# Reading substitutions in a minibinder against a bacterial pyrophosphokinase

The target, bacterial 2-amino-4-hydroxy-6-hydroxymethyldihydropteridine pyrophosphokinase: MATNIRFSLLLLGSNVDADRNLETGFRMLSEQFTIGSKSPIYQSPPVGAPGTSDFLNQAVIIDDPPTYEQLRDQLRSIEALLGRKRSEDLNHPRTIDIDILALADKDLRILNDWPIDEALETFHHAAIPASLIAPDWRFPHSGKTIEETVRSLGPAPEGFLAVR

The starting minibinder, 67 residues long: DYLRRIREILEAARRRPPRPEEQYRLMREMYREIKDLRRRRGESPDARRDYEMGRSAMREFVRTYGQ

This is the structural model for those sequences.
Amino acid sequence: MATNIRFSLLLLGSNVDADRNLETGFRMLSEQFTIGSKSPIYQSPPVGAPGTSDFLNQAVIIDDPPTYEQLRDQLRSIEALLGRKRSEDLNHPRTIDIDILALADKDLRILNDWPIDEALETFHHAAIPASLIAPDWRFPHSGKTIEETVRSLGPAPEGFLAVR
Amino acid sequence: DYLRRIREILEAARRRPPRPEEQYRLMREMYREIKDLRRRRGESPDARRDYEMGRSAMREFVRTYGQ
Repeated sequence: MATNIRFSLLLLGSNVDADRNLETGFRMLSEQFTIGSKSPIYQSPPVGAPGTSDFLNQAVIIDDPPTYEQLRDQLRSIEALLGRKRSEDLNHPRTIDIDILALADKDLRILNDWPIDEALETFHHAAIPASLIAPDWRFPHSGKTIEETVRSLGPAPEGFLAVR
Repeated sequence: DYLRRIREILEAARRRPPRPEEQYRLMREMYREIKDLRRRRGESPDARRDYEMGRSAMREFVRTYGQ
């Protein structure tokens, strides 16, 4: 068949009740998808206005995901349920992000037919968790692996650390 | 104008280049804007164009100040 998708690399993130939201988000993923692996949870300093909470991020690999569109829609449903589950007001802000960082074939080549999240090559909060569970996935444009890309980023900013 | 904040960051940086600590924070802020654009990119051709423009703007910022 035409599609080569064998794996999806996801990034979970939260800065609102983040431990609980990541735990619940992962559980909902495991109920809907086959989990290949998950990274440790990483903490990074807040972005934006003073008084915002630290971010927690975790990378997850899904084995044999559905089509890209189906995966995207299911992930958006999980995000919505967590927002609604945490608030009686349906207009309450979302409490978790679940992003598709990349899709790969059975040979661990990152597929270029779907968007690759820029954070995977740019920011430690995505690249480091991803490198722990998908170190050998190889970018189509550079030929570099995710592990090699992390080495190119240099040291993580102060306050970035694994927490569980 | 979904590109407003990204354009403001670029314009401010041209007037006064950001310090290294500010560079990282601004890059993360631009990335959050790009994530919102990416989630919308399938809504219309204009939404897709906004996303591509935001990506290009961040790559330009990183190229210019990301040393």

The site on the target includes acidic residues (Glu79, Asp97, Asp99, Asp117, Glu118), several arginines (Arg72, Arg76, Arg94) and nonpolar surface (Val47, Pro115, Ala119, Phe123). All structures and changes in binding described here come from computation, not from measurement.

Each mutant is compared with the template, the best design up to that point. The first template is the starting binder, which cannot be placed on the target with confidence. Substitutions are always in the binder.

## 1. Tyr31→Ser

What happens when Tyr31, in the binder's second helix, shrinks to serine?

Result: The substitution is predicted to be harmful. Serine keeps a hydroxyl but gives up the aromatic ring. Neither design has a reliable position on the target, so no particular contact can be blamed.

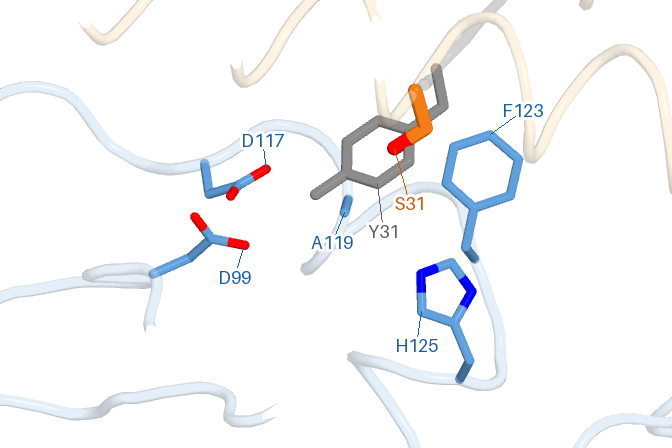
Tyr31→Ser, with the old side chain in gray, the new one in orange, and target residues including Asp117, Ala119 and Phe123 in blue. In every panel, a dashed line is a polar contact in that particular model; only those that persist from model to model count as bonds in the text.

## 2. Tyr31→Thr

How does threonine fare at the same position?

Result: It too is predicted to be harmful, again with no trustworthy contacts to inspect. Both small alcohols fall short, which suggests that tyrosine's ring or reach matters.

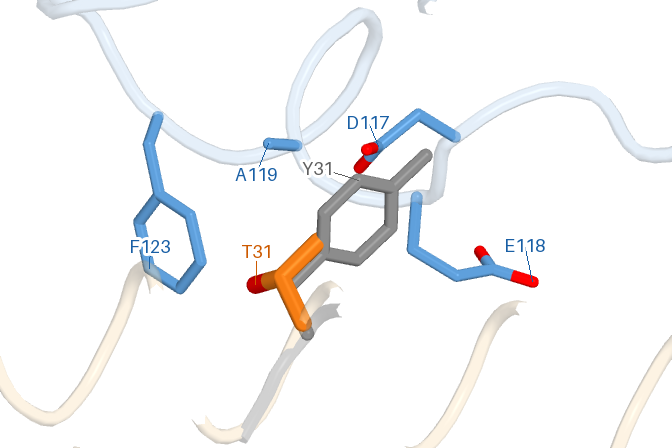
Tyr31→Thr near target Asp117, Glu118 and Phe123, with the old binder laid onto the new pose.

## 3. Arg55→His

Does it matter if Arg55, in the third helix, becomes histidine?

Result: The change is predicted to be harmless, but brings no gain and is not kept. Histidine is shorter and mostly uncharged. With both placements uncertain, this says little about what the position prefers.

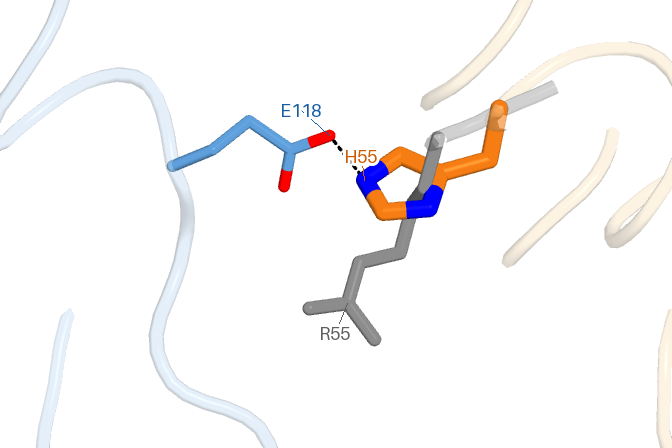
Arg55→His beside target Glu118.

## 4. Arg28→His/Tyr51→Lys

What follows from pairing histidine at 28, in the second helix, with lysine at 51, in the third?

Result: Predicted binding is about unchanged, and the starting binder remains the template. The mutant has no settled placement either, and the substitutions could be individually neutral or could offset each other.

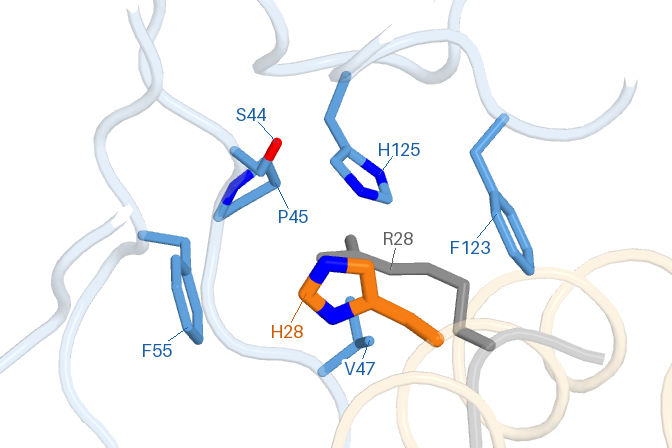
Arg28→His near target Val47, Phe123 and His125.

## 5. Arg28→Phe

What if Arg28 alone changes, this time to phenylalanine?

Result: This is predicted to be helpful, and the mutant becomes the template. The binder now takes a defined position, with Phe28 resting against target Val47, Phe123 and His125. A hydrophobic ring probably suits this largely nonpolar patch better than charged arginine or the more polar histidine.

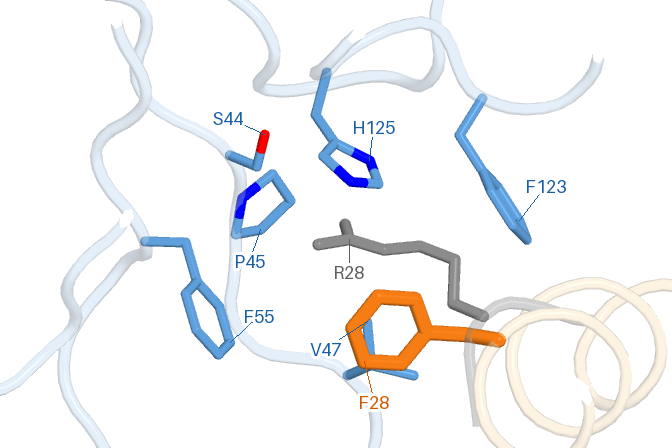
Arg28→Phe with target Val47, Phe55, Phe123 and His125.

## 6. Arg55→Met

How does the new template respond to methionine at 55?

Result: The prediction is that it is harmful. Arg55 forms a salt bridge with target Glu118, which neutral methionine cannot do, and the mutant's placement becomes uncertain. Histidine may have been tolerated earlier because that template had no settled interface to lose.

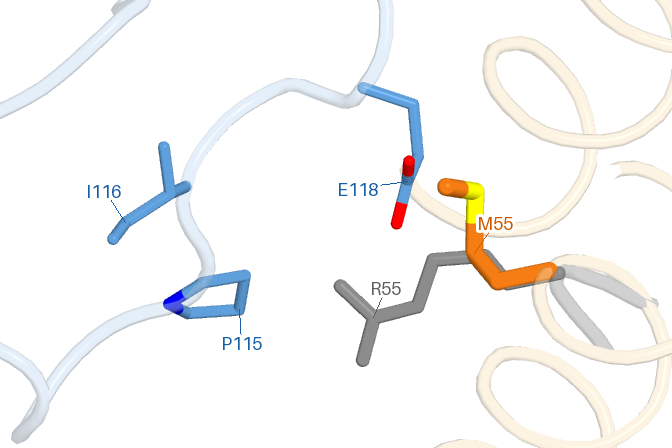
Arg55→Met near target Pro115, Ile116 and Glu118, with the mutant laid onto the earlier design's pose.

## 7. Arg41→Tyr

What does tyrosine do at 41, in the loop after the second helix?

Result: Tyrosine is predicted to be helpful and is carried forward. Arg41 has no consistent partner, whereas Tyr41 lies against target Pro115 and makes a backbone hydrogen bond to target Arg72. Aromatic rings pack well on proline, which may explain part of the gain.

Its neighbours also adjust. Binder Arg38 gives up a hydrogen bond to target Tyr68 and gains a salt bridge with target Glu118, while binder Glu43 switches from target Arg72 to Arg76.

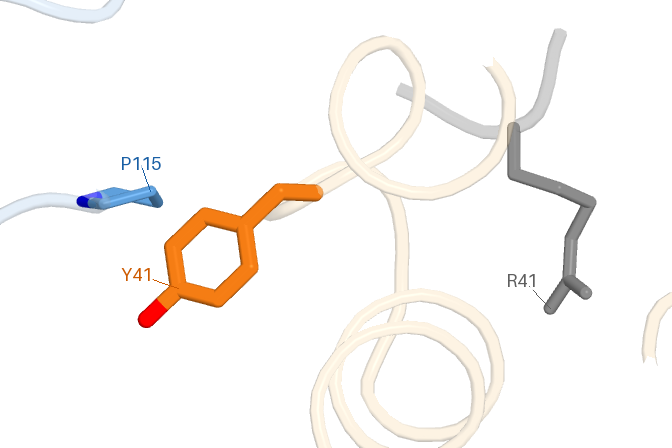
Arg41→Tyr beside target Pro115, with the old binder laid onto the new pose.

## 8. Tyr31→Leu/Arg39→Lys

What is the effect of leucine at 31 together with lysine at 39, both in the second helix?

Result: The pair is predicted to be very harmful. In the template, Tyr31 hydrogen-bonds to target Asp117 and packs against it and target Glu118, Ala119 and Phe123. Binder Arg39 forms salt bridges with target Glu79, Asp97 and Asp99. Leucine lacks the hydroxyl and lysine the broad guanidinium group, but the mutant cannot be placed reliably and the loss cannot be divided between them.

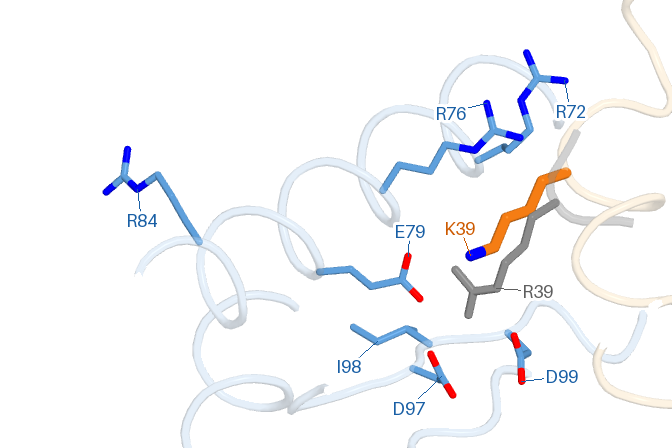
Arg39→Lys with target Glu79, Asp97 and Asp99.

## 9. Arg39→Asp

What happens when aspartate reverses the charge at 39?

Result: The reversal is predicted to be harmful. The arginine's salt bridges disappear, and Asp39 makes only a backbone hydrogen bond to target Arg76. A carboxylate is probably a poor match for the acidic cluster, although contacts also shift elsewhere, notably around target Glu118.

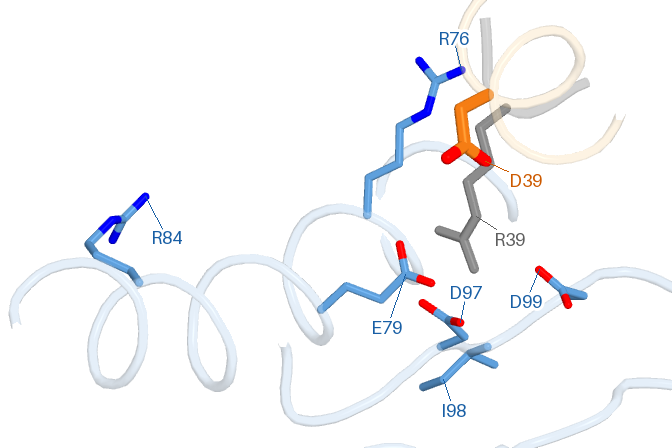
Arg39→Asp near target Arg76, Glu79, Asp97 and Asp99.

## 10. Tyr24→Arg

How does arginine compare with Tyr24, early in the second helix?

Result: It is predicted to be harmless, and the template stays as it is. Tyr24 touches target Val47 and Phe123, while arginine keeps only the Phe123 contact, apparently at little cost.

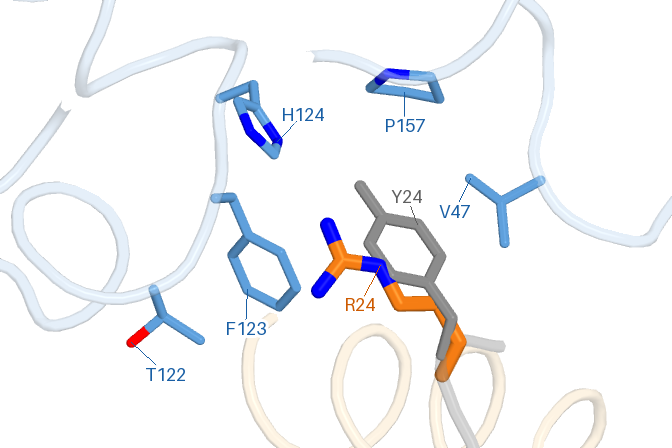
Tyr24→Arg with target Val47, Phe123 and Pro157.

## 11. Tyr24→Glu

And what about glutamate at 24?

Result: This also makes no clear predicted difference and is not adopted. Glu24 merely grazes target Val47. Since either charge is tolerated, the packing at this position probably contributes little.

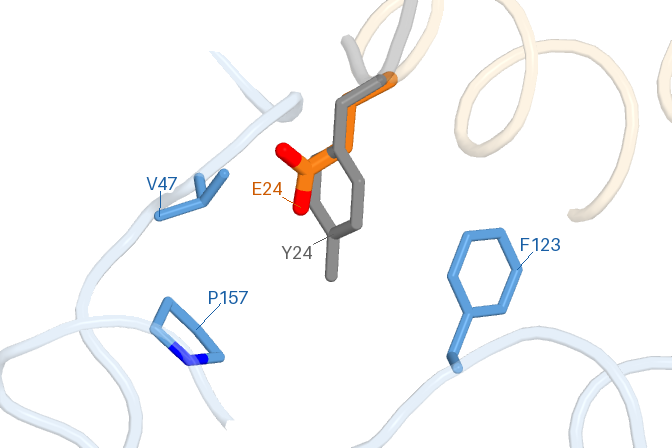
Tyr24→Glu near target Val47, Phe123 and Pro157.

## 12. Arg39→Lys

What does lysine at 39 do by itself?

Result: It is predicted to be harmful, though less so than in mutant 8. Lys39 keeps the salt bridge with target Glu79 and adds a backbone hydrogen bond to target Arg76, but loses target Asp97 and Asp99 and sits near the like-charged target Arg94. Positive charge alone seems insufficient, perhaps because arginine's wider tip can span several carboxylates.

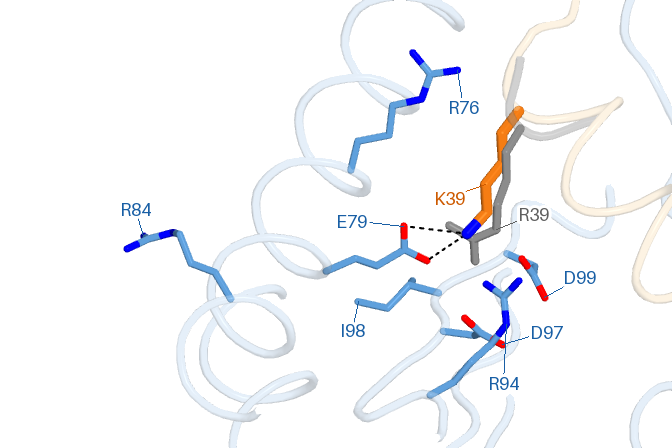
Arg39→Lys among target Glu79, Arg94, Asp97 and Asp99.

## 13. Arg39→Ile

How does a branched, nonpolar side chain fare at 39?

Result: Isoleucine is predicted to be very harmful. It makes no salt bridges and only brushes target Arg76, presumably leaving the acidic cluster short of a partner. The contacts do not fully explain why the loss is greater than with aspartate.

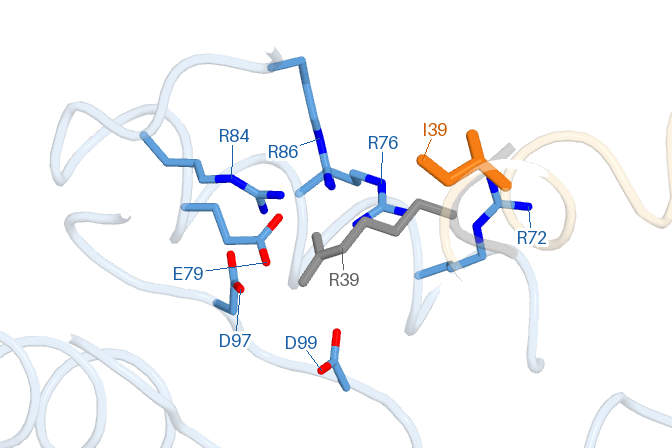
Arg39→Ile with target Arg76, Glu79, Asp97 and Asp99.

## 14. Ile34→Trp/Lys35→Ser

What if one residue in the second helix grows to tryptophan while the next shrinks to serine?

Result: Together they are predicted to be strongly harmful, and the binder no longer has a dependable placement. In the template, Ile34 scarcely reaches target Glu118, while Lys35 forms salt bridges with target Asp97 and Asp99. Lost charge pairing, crowding by tryptophan, or both could be responsible.

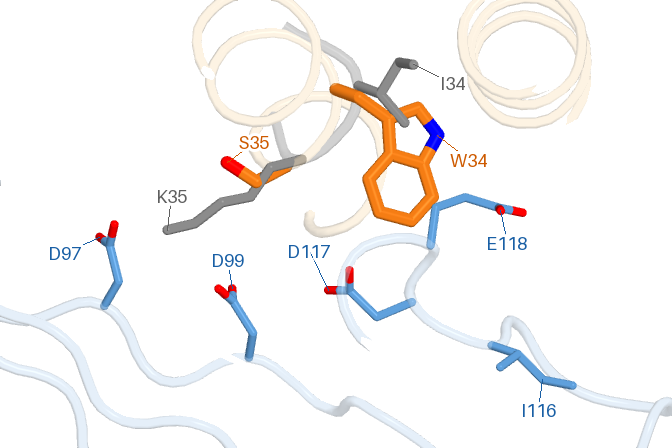
Ile34→Trp/Lys35→Ser near target Asp97, Asp99 and Glu118.

## 15. Met27→Leu/Tyr31→Met

What comes of leucine at 27 with methionine at 31, one helical turn away?

Result: This combination is predicted to be very harmful. Leu27 keeps Met27's contact with target Phe123 and adds target Thr122. Met31 still meets target Ala119 and Phe123, but loses the hydrogen bond to Asp117 and the packing on Asp117 and Glu118. The earlier mutants at 31 make losing tyrosine the likelier cause, although Leu27 is not tested alone.

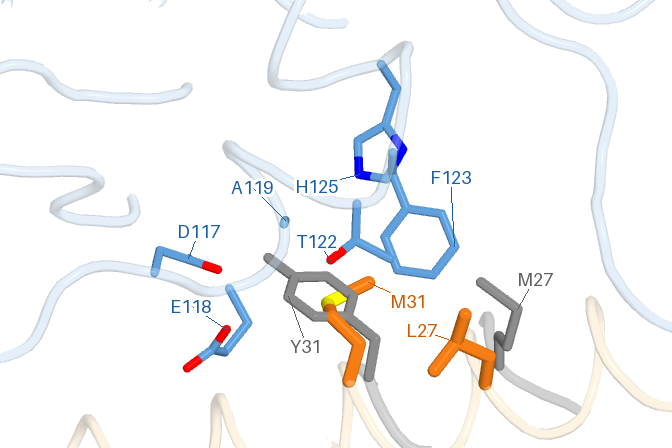
Met27→Leu/Tyr31→Met with target Asp117, Ala119, Thr122 and Phe123.

## 16. Arg40→Gly

Does anything change when glycine replaces Arg40, at the end of the second helix?

Result: Removing the side chain is predicted to be harmless, and the template is retained. Neither residue holds a lasting contact with the target, which may be why position 40 is more forgiving than 39.

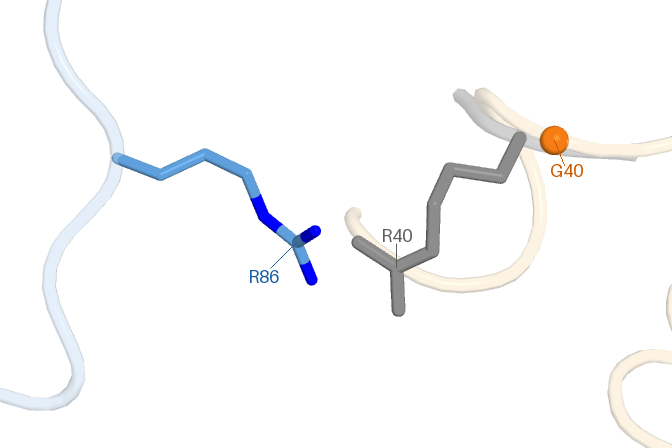
Arg40→Gly beside target Arg86.

## 17. Ile34→Leu/Met58→Tyr

How do leucine at 34 and tyrosine at 58, in the third helix, act together?

Result: The pair is predicted to be very helpful, and both substitutions enter the template. Leu34 packs against target Glu118, which isoleucine hardly touches. Met58 lies on target Thr122 and Phe123, whereas Tyr58 lies on Glu118 and Thr122 and hydrogen-bonds to the latter.

Binder Arg38 also gains hydrogen bonds to the backbone of target Ile100 and Pro115 while losing its salt bridge with Glu118, and binder Arg39 lets go of target Asp97. Closer packing and new hydrogen bonds plausibly outweigh the losses, but neither substitution can be credited alone.

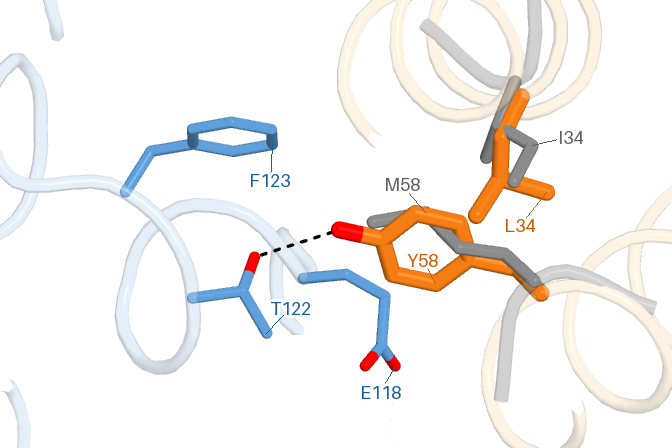
Ile34→Leu/Met58→Tyr with target Glu118, Thr122 and Phe123.

## 18. Val62→Asn

What does asparagine do in place of Val62, further along the third helix?

Result: The exchange is predicted to be harmless, and valine stays. Val62 rests on target Thr122 and Asn62 only skims it, so this contact appears to matter little.

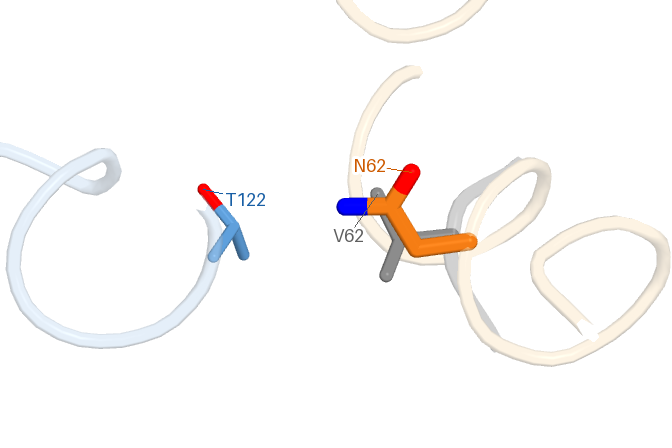
Val62→Asn beside target Thr122.

## The final design

The best design is mutant 17, which carries Arg28→Phe/Ile34→Leu/Arg41→Tyr/Met58→Tyr. It is predicted to bind far better than the starting binder, and its interface is modelled with confidence.

Its sequence: DYLRRIREILEAARRRPPRPEEQYRLMFEMYRELKDLRRRYGESPDARRDYEMGRSAYREFVRTYGQ

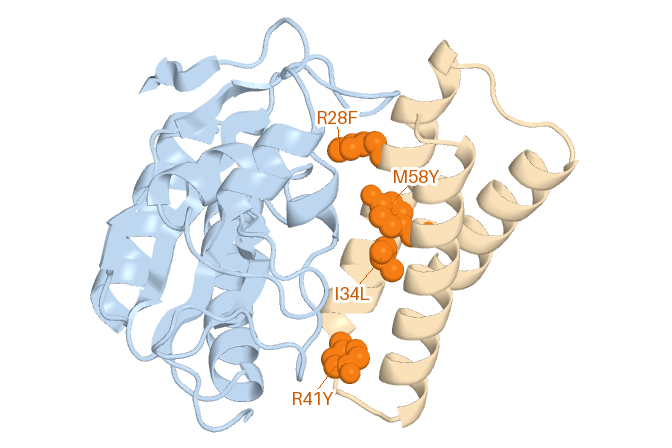
The whole final complex, with the target in pale blue, the binder in pale orange and side chains that differ from the start as orange spheres.

## What this target wants from a binder

The predictions favor long, positive side chains facing the target's acids. In the final design, binder Lys35 pairs with target Asp97 and Asp99, binder Arg39 with target Glu79 and Asp99, and binder Arg38 with target Asp117. From the third helix, binder Arg55 and Arg59 meet target Glu118. The evidence is firmest at 39, where even lysine falls short of arginine.

They also favor aromatic rings on the neighbouring surface: binder Phe28 on target Val47 and Phe123, binder Tyr31 between target Phe123 and Asp117, and binder Tyr41 on target Trp114 and Pro115. Binder Leu34 and Tyr58 are favored as a pair, covering target Glu118 and Thr122.

Binder positions 24, 40 and 62 tolerate the substitutions tried. The predictions argue against replacing Tyr31 with smaller or non-aromatic residues, replacing Arg39, removing the charge at 55 once the interface has formed, and combining a bulky residue at 34 with the loss of Lys35.